The binder covers a surface of the type IV secretion protein Rhs that is made largely of loops, with a few strands and helices alongside. Acidic side chains and serines lie there among aromatic rings and exposed backbone.

The target sequence is: MTLDEEIRNEINQQPNPPVIIDDWEEIADSLSDSFEWKGSKIDWSKTNNHQSCLYTKDDDLELLMNKFVADHSLNKVISSSKTIYYINDSSLDFAIAMNPEQFHAISLLVINNVPQHHYFFDENKKWCFVISSEGYIDFGFSNLS

The starting design, a minibinder of 85 residues, is: GKSREVRPPRKESMERLKKALAGSREEAIALGKSLDPEYDSNAVYMLAILYVKTGDESLLEKAAKANPQFIDFYLKHARRFAAEL

All structures and binding effects described here are computed predictions, and none is an experimental measurement. Each variant is built on the best design so far, called the reference, and compared with it. Residues belong to the binder unless they are identified as the target's.

The first variant combines Val6 to Leu, Pro37 to Ala, Phe73 to Tyr and Glu84 to Leu. In the reference, Val6 rests on target Gly39 and Ser40, and Pro37 grazes target Lys41. In the C-terminal helix, Phe73 lies against target Pro115 and Ser133, while Glu84 meets target Thr2 and Leu3. The variant's predicted affinity for the target decreases sharply. It cannot be placed reliably on the target, and the loss cannot be assigned to any one replacement.

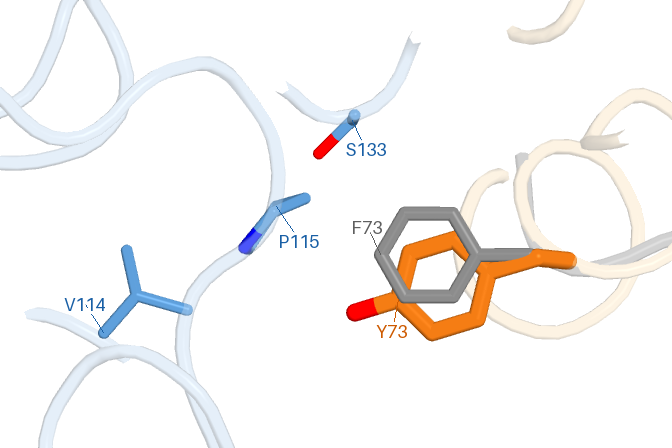
Phe73 to Tyr, overlaid on the reference pose, with the old side chain in gray, the new one in orange, and target Val114, Pro115 and Ser133 in blue. Throughout, dashed lines are the polar contacts of just the one model drawn; the text follows the consensus of the predictions, so the two can differ.

Lys2 to Tyr alters a residue in the N-terminal loop that hydrogen bonds to the backbone of target Asp33. If the binder takes on this replacement, its engagement will likely be severely impaired. No dependable bound arrangement emerges. A flexible, positive lysine plausibly suits this acidic neighborhood better than a bulky neutral ring does.

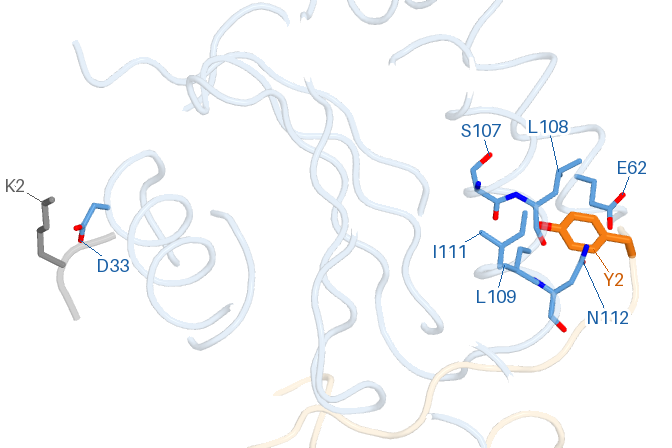
Lys2 to Tyr, overlaid on the reference pose, with target residues including Asp33, Glu62 and Asn112.

The next variant carries Gly1 to Gln, Lys11 to Pro, Asn42 to Ala and Gln69 to Asn. Gly1 brushes target Glu36, and Lys11 lies on target Trp24 while forming a salt bridge with target Asp93. Asn42 hydrogen bonds to target Asp89, Ser90 and Gln116, and Gln69 to the backbone of target Lys57. For this set, the predicted binding verdict is strongly unfavorable. Pro11 still meets the tryptophan, but the salt bridge is gone, as are the hydrogen bonds from positions 42 and 69. These losses may all contribute, and proline may also disturb the first helix.

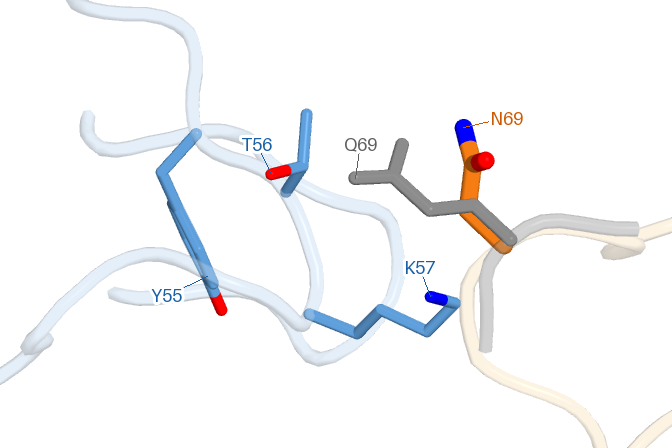
Gln69 to Asn beside target Tyr55, Thr56 and Lys57.

Gly1 to Ile is paired with Phe70 to Asn. Whereas Gly1 hardly reaches the target, the loop residue Phe70 nestles among target Tyr55, Thr56, Lys57, Glu134 and Gly135. Binding is expected to fall far below that of the reference. Asn70 hydrogen bonds to the backbone of target Ser133 but loses the ring's packing, and neighboring Gln69 loses its bond to the target backbone. The missing ring is the likelier cause, although the two replacements are not tested apart.

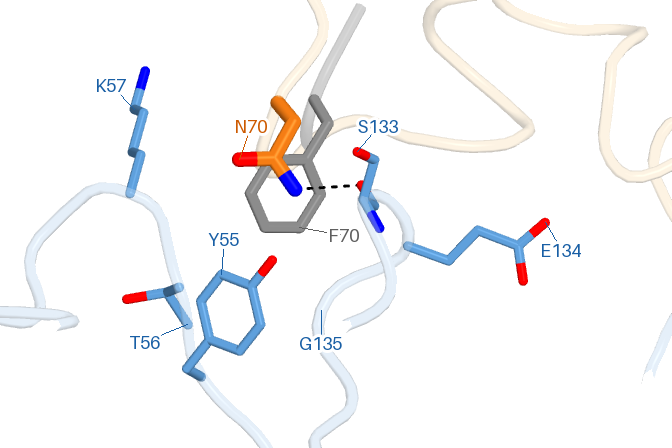
Phe70 to Asn among target Tyr55, Thr56, Lys57, Ser133, Glu134 and Gly135.

Ser41 to Leu changes a loop residue whose side chain hydrogen bonds to target Ser40 and Asp89, and whose backbone bonds to target Ser40 and His117. The prediction places this variant far below the reference. Its position on the target is uncertain. Leucine is larger than serine and has no hydroxyl, so it probably fits poorly in this close polar network.

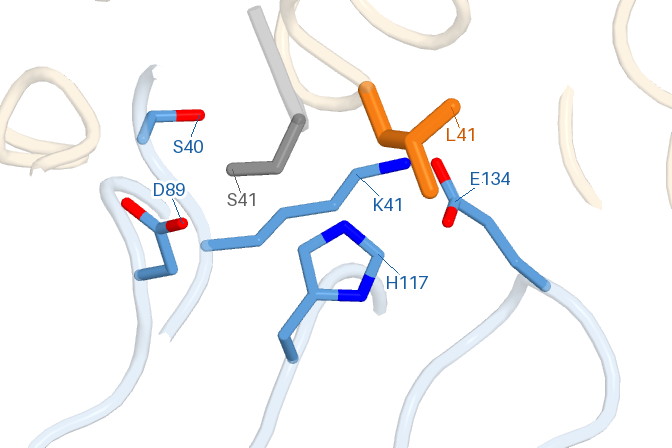
Ser41 to Leu, overlaid on the reference pose, near target Ser40, Lys41, Asp89 and His117.

Asp40 to Thr changes the adjacent residue, which makes only glancing contact with target Ser40. The computed verdict on binding is that it worsens greatly. No trustworthy complex results, and so faint an original contact does not explain the loss. Aspartate may help to shape the binder's own loop.

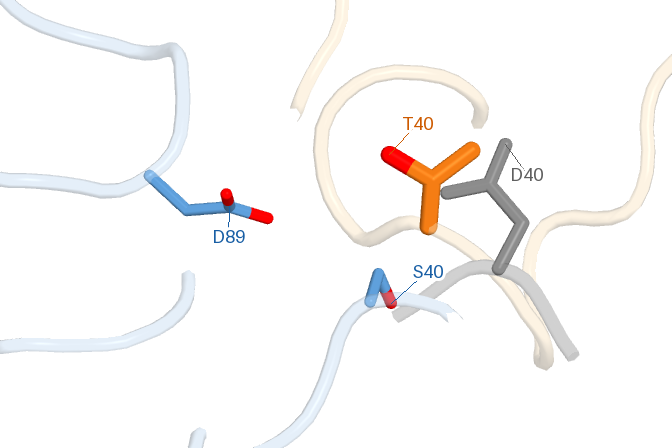
Asp40 to Thr near target Ser40 and Asp89.

Asp40 to Asn keeps the shape of that lightly touching side chain and removes its charge. The variant's predicted affinity decreases steeply, again without a reliable placement. Since neither neutral residue stands in for aspartate, the carboxylate itself may be what matters.

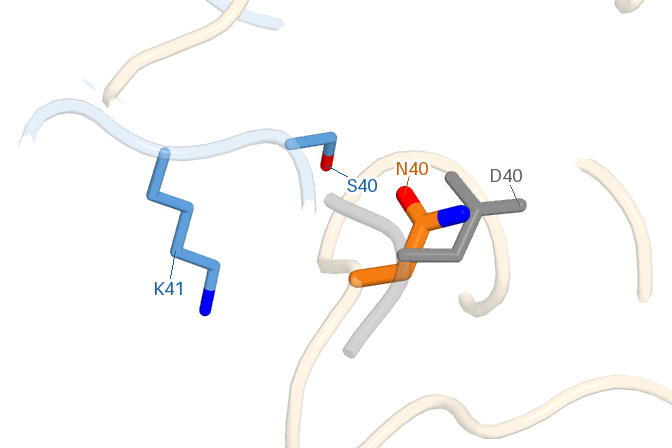
Asp40 to Asn, overlaid on the reference pose, near target Ser40 and Lys41.

Lys11 to Ser comes together with Tyr45 to Asn. Lys11 engages target Trp24 and Asp93, while Tyr45, in the third helix, leans on target Pro115 and Gln116. With both replacements, engagement will likely be enhanced, and this variant becomes the reference. Ser11 only skims target Ser40, and Asn45 keeps contact with target Gln116. Arg10 now settles against target Trp24, which may compensate for the missing lysine, but the contacts do not clearly account for the gain.

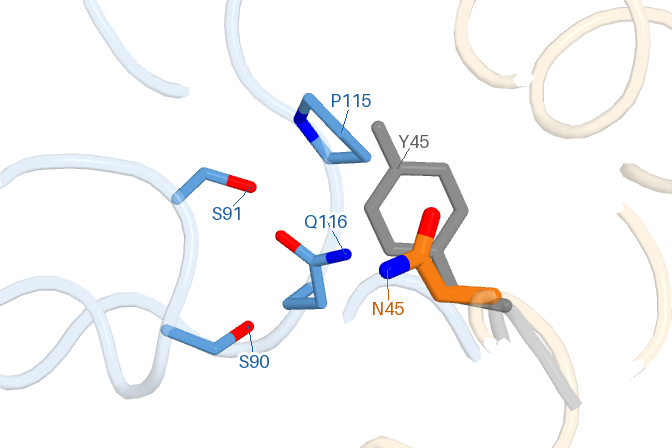
Tyr45 to Asn near target Ser90, Ser91, Pro115 and Gln116.

Val6 to Asp affects a loop residue that has no lasting target contact in this reference. Here the modelled binding verdict is highly unfavorable. Asp6 makes no steady contact either, yet Gln69 and Tyr74 lose their hydrogen bonds to the backbone of target Lys57 and Ser133. The effect appears indirect, perhaps arising from a shifted loop or from repulsion by the acidic target.

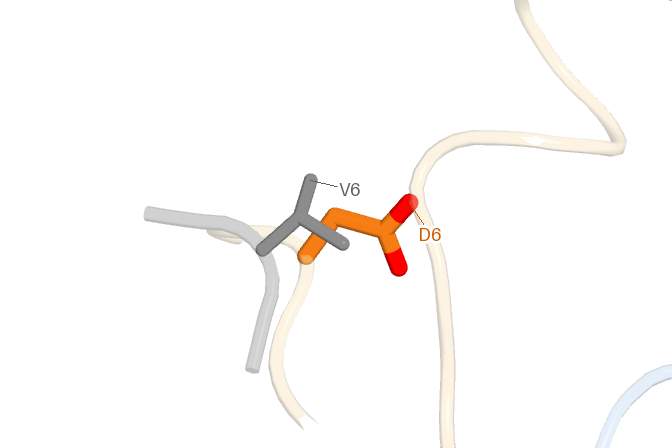
Val6 to Asp, with no target residue near enough to be drawn.

Another variant combines Ser11 to Lys, Lys19 to Arg, Asn45 to Tyr and Met46 to Phe. Ser11 grazes target Ser40, Asn45 touches target Gln116, and the other two have no steady partner on the target. Binding is expected to increase relative to the reference, so all four are carried forward. Lys11 regains target Trp24 and Asp93, Tyr45 again covers target Pro115 and Gln116, and Phe46 lightly meets target Ser90 and Gln116. Because two replacements restore starting residues, the advantage over the starting design belongs to Arg19, Phe46 or both. The new ring may extend the packed surface, but its share is not isolated.

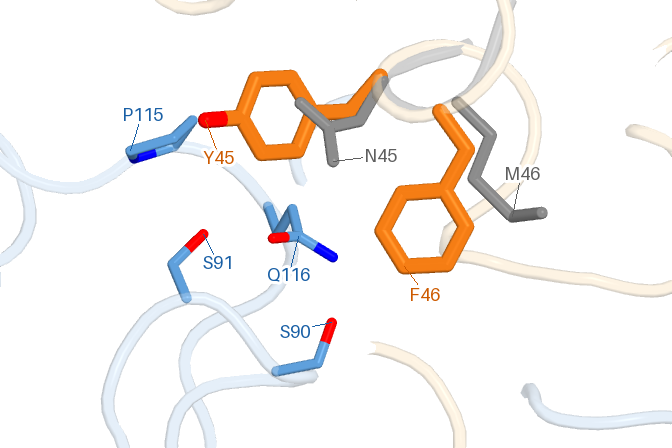
Asn45 to Tyr and Met46 to Phe beside target Ser90, Ser91, Pro115 and Gln116.

Ser41 to His returns to the serine that hydrogen bonds to target Ser40 and Asp89. The calculation puts this variant below the reference. Histidine keeps bonds to both partners, but the backbone of Pro37 loses its bond to target Lys41. Taken with the leucine result, this suggests that the site has little room for a larger side chain, even a polar one.

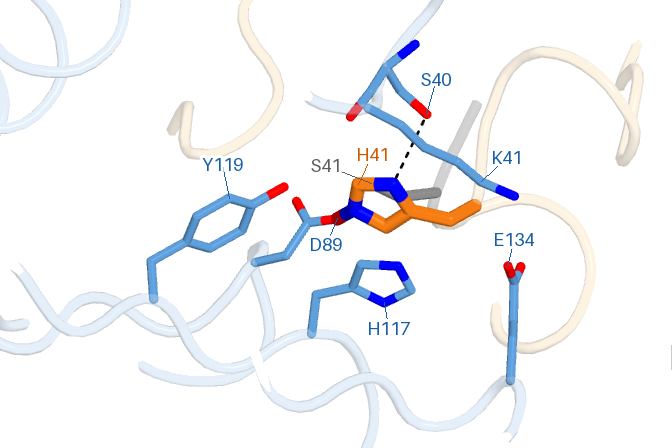
Ser41 to His among target Ser40, Lys41, Asp89, His117 and Tyr119.

Arg4 to Glu reverses the charge of a loop residue with no persistent target contact. Predicted binding is improved, and the variant becomes the reference. Glu4 likewise finds no partner, and Tyr74 loses its bond to the backbone of target Ser133. The contacts leave this improvement unexplained.

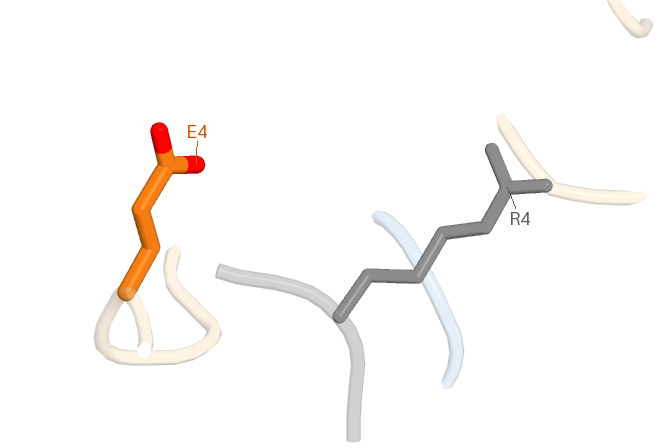
Arg4 to Glu, with the earlier binder overlaid on the new pose and no target residue close enough to be drawn.

Arg80 to Phe replaces a residue of the C-terminal helix that bonds to the backbone of target Met1, rests on target Leu3 and forms a salt bridge with target Glu6. The variant's predicted affinity is roughly maintained, and the reference keeps Arg80. Phe80 holds none of those contacts, while Arg10 gains others with target Ser32 and Asp89. Either the contacts at position 80 contribute little, or the new ones offset their loss.

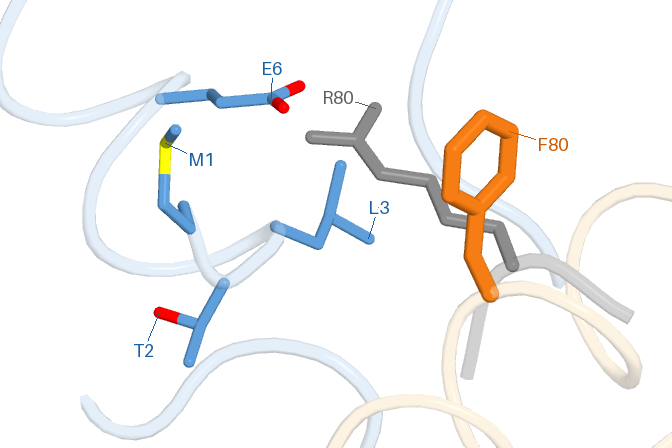
Arg80 to Phe near target Met1, Thr2, Leu3 and Glu6.

Asp40 to Thr is now made in the current reference, where the aspartate brushes target Ser40 and Lys41. With threonine here, engagement will likely be impaired. The light contacts persist and some others appear elsewhere, but Asn42 loses its hydrogen bond to target Gln116. This fits the idea that Asp40 helps to position nearby binder residues.

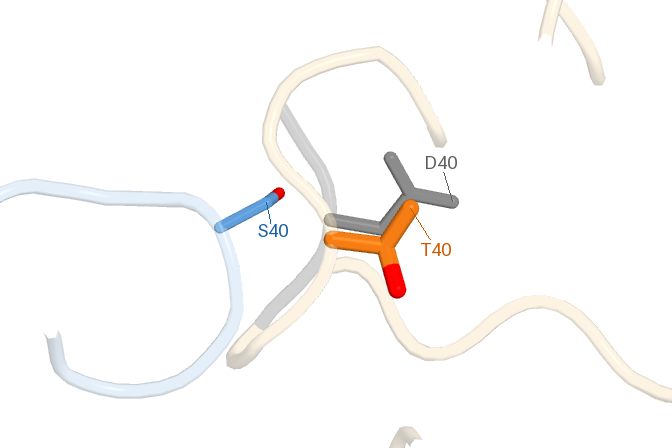
Asp40 to Thr beside target Ser40.

Asn67 to Thr changes a loop residue that hydrogen bonds to the backbone of target Ser133. The predicted binding verdict is favorable, and Thr67 enters the reference. It gives up that bond and sits against target Glu134, as Val44 now does too. Farther away, Pro9 gains contact with target Ile87, and Lys11 bonds to the backbone of target Asp22. The compact, branched threonine may let the whole binder seat more snugly.

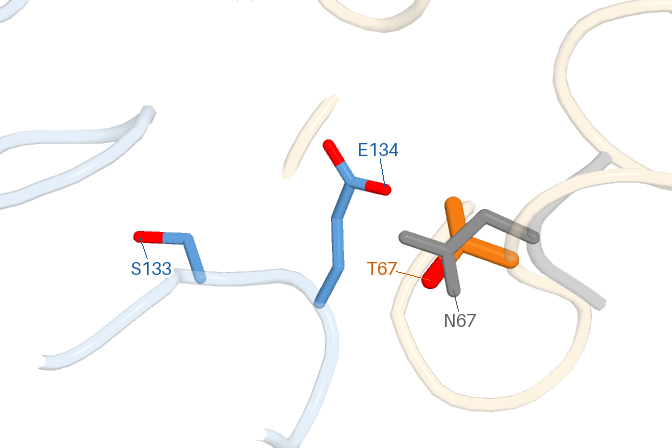
Asn67 to Thr beside target Ser133 and Glu134.

With Thr67 in place, Asp40 to Thr is examined again, the aspartate still just reaching target Ser40 and Lys41. Binding is expected to decrease relative to the reference. Thr40 touches the same residues and Arg10 gains a salt bridge with target Asp29, but Asn42 once more loses its bond to target Gln116. The repetition supports an indirect, structural role for the aspartate.

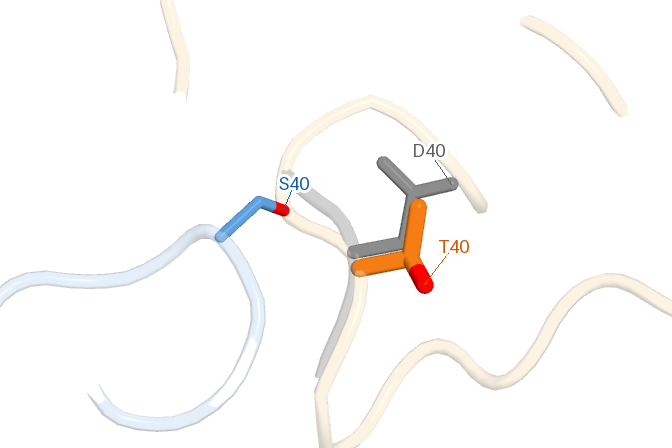
Asp40 to Thr, shown with target Ser40.

Val44 to Arg puts a long, positive side chain in the third helix, where valine lies against target Glu134. The prediction ranks this variant far below the reference. Arg44 does form a salt bridge with the glutamate, but the backbones of Pro37 and Glu38 lose their bonds to target Lys41, and Lys11 loses its bond to target Asp22. Making room for arginine probably costs more across the interface than the charge pair returns.

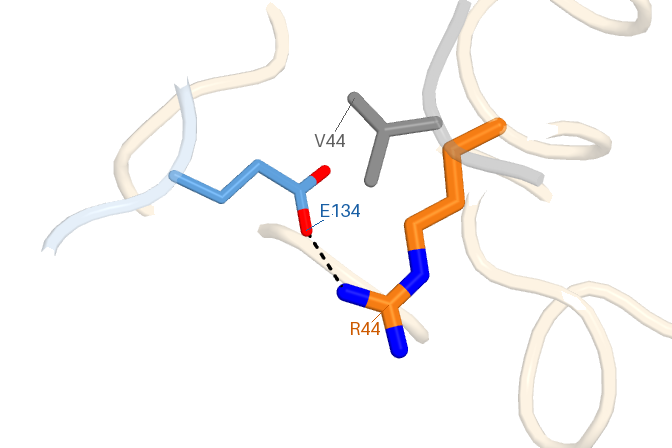
Val44 to Arg beside target Glu134.

The best design overall thus differs from the start by Arg4 to Glu, Lys19 to Arg, Met46 to Phe and Asn67 to Thr. It is predicted to bind far better than the starting design, and its interface is modelled with confidence.

Its sequence is: GKSEEVRPPRKESMERLKRALAGSREEAIALGKSLDPEYDSNAVYFLAILYVKTGDESLLEKAAKATPQFIDFYLKHARRFAAEL

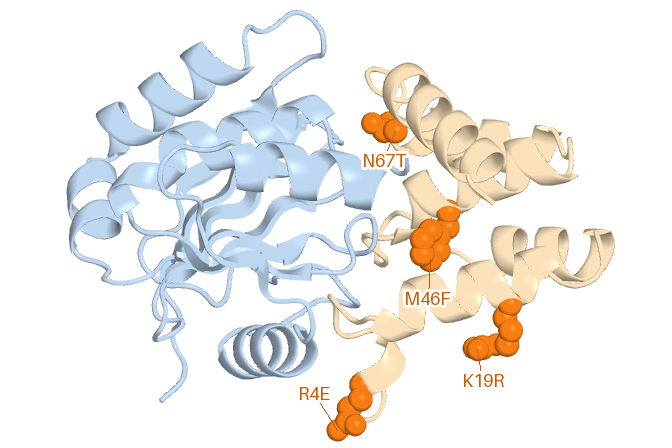
The whole final complex, with the target in pale blue, the binder in pale orange and the side chains that differ from the start as orange spheres.

For this target, the predictions favor a closely fitted polar center flanked by aromatic packing. A small Ser41 bonds to target Ser40 and Asp89, Asn42 bonds to target Ser90 and Gln116, and Asp40 is preferred beside them despite its slight contact. Phe70 fills the patch between target Tyr55 and Glu134, while Tyr45, Phe73 and Tyr74 gather around target Pro115 and Phe46 lies on target Ser90. Against target Glu134, the compact Val44 and Thr67 are favored. Lys11 complements target Trp24 and Asp93, although one improved variant does without both it and Tyr45, and position 80 tolerates the loss of its salt bridge. The predictions argue against bulk at 41, arginine at 44, threonine or asparagine at 40, aspartate at 6, tyrosine at 2 and, probably, removal of the ring at 70.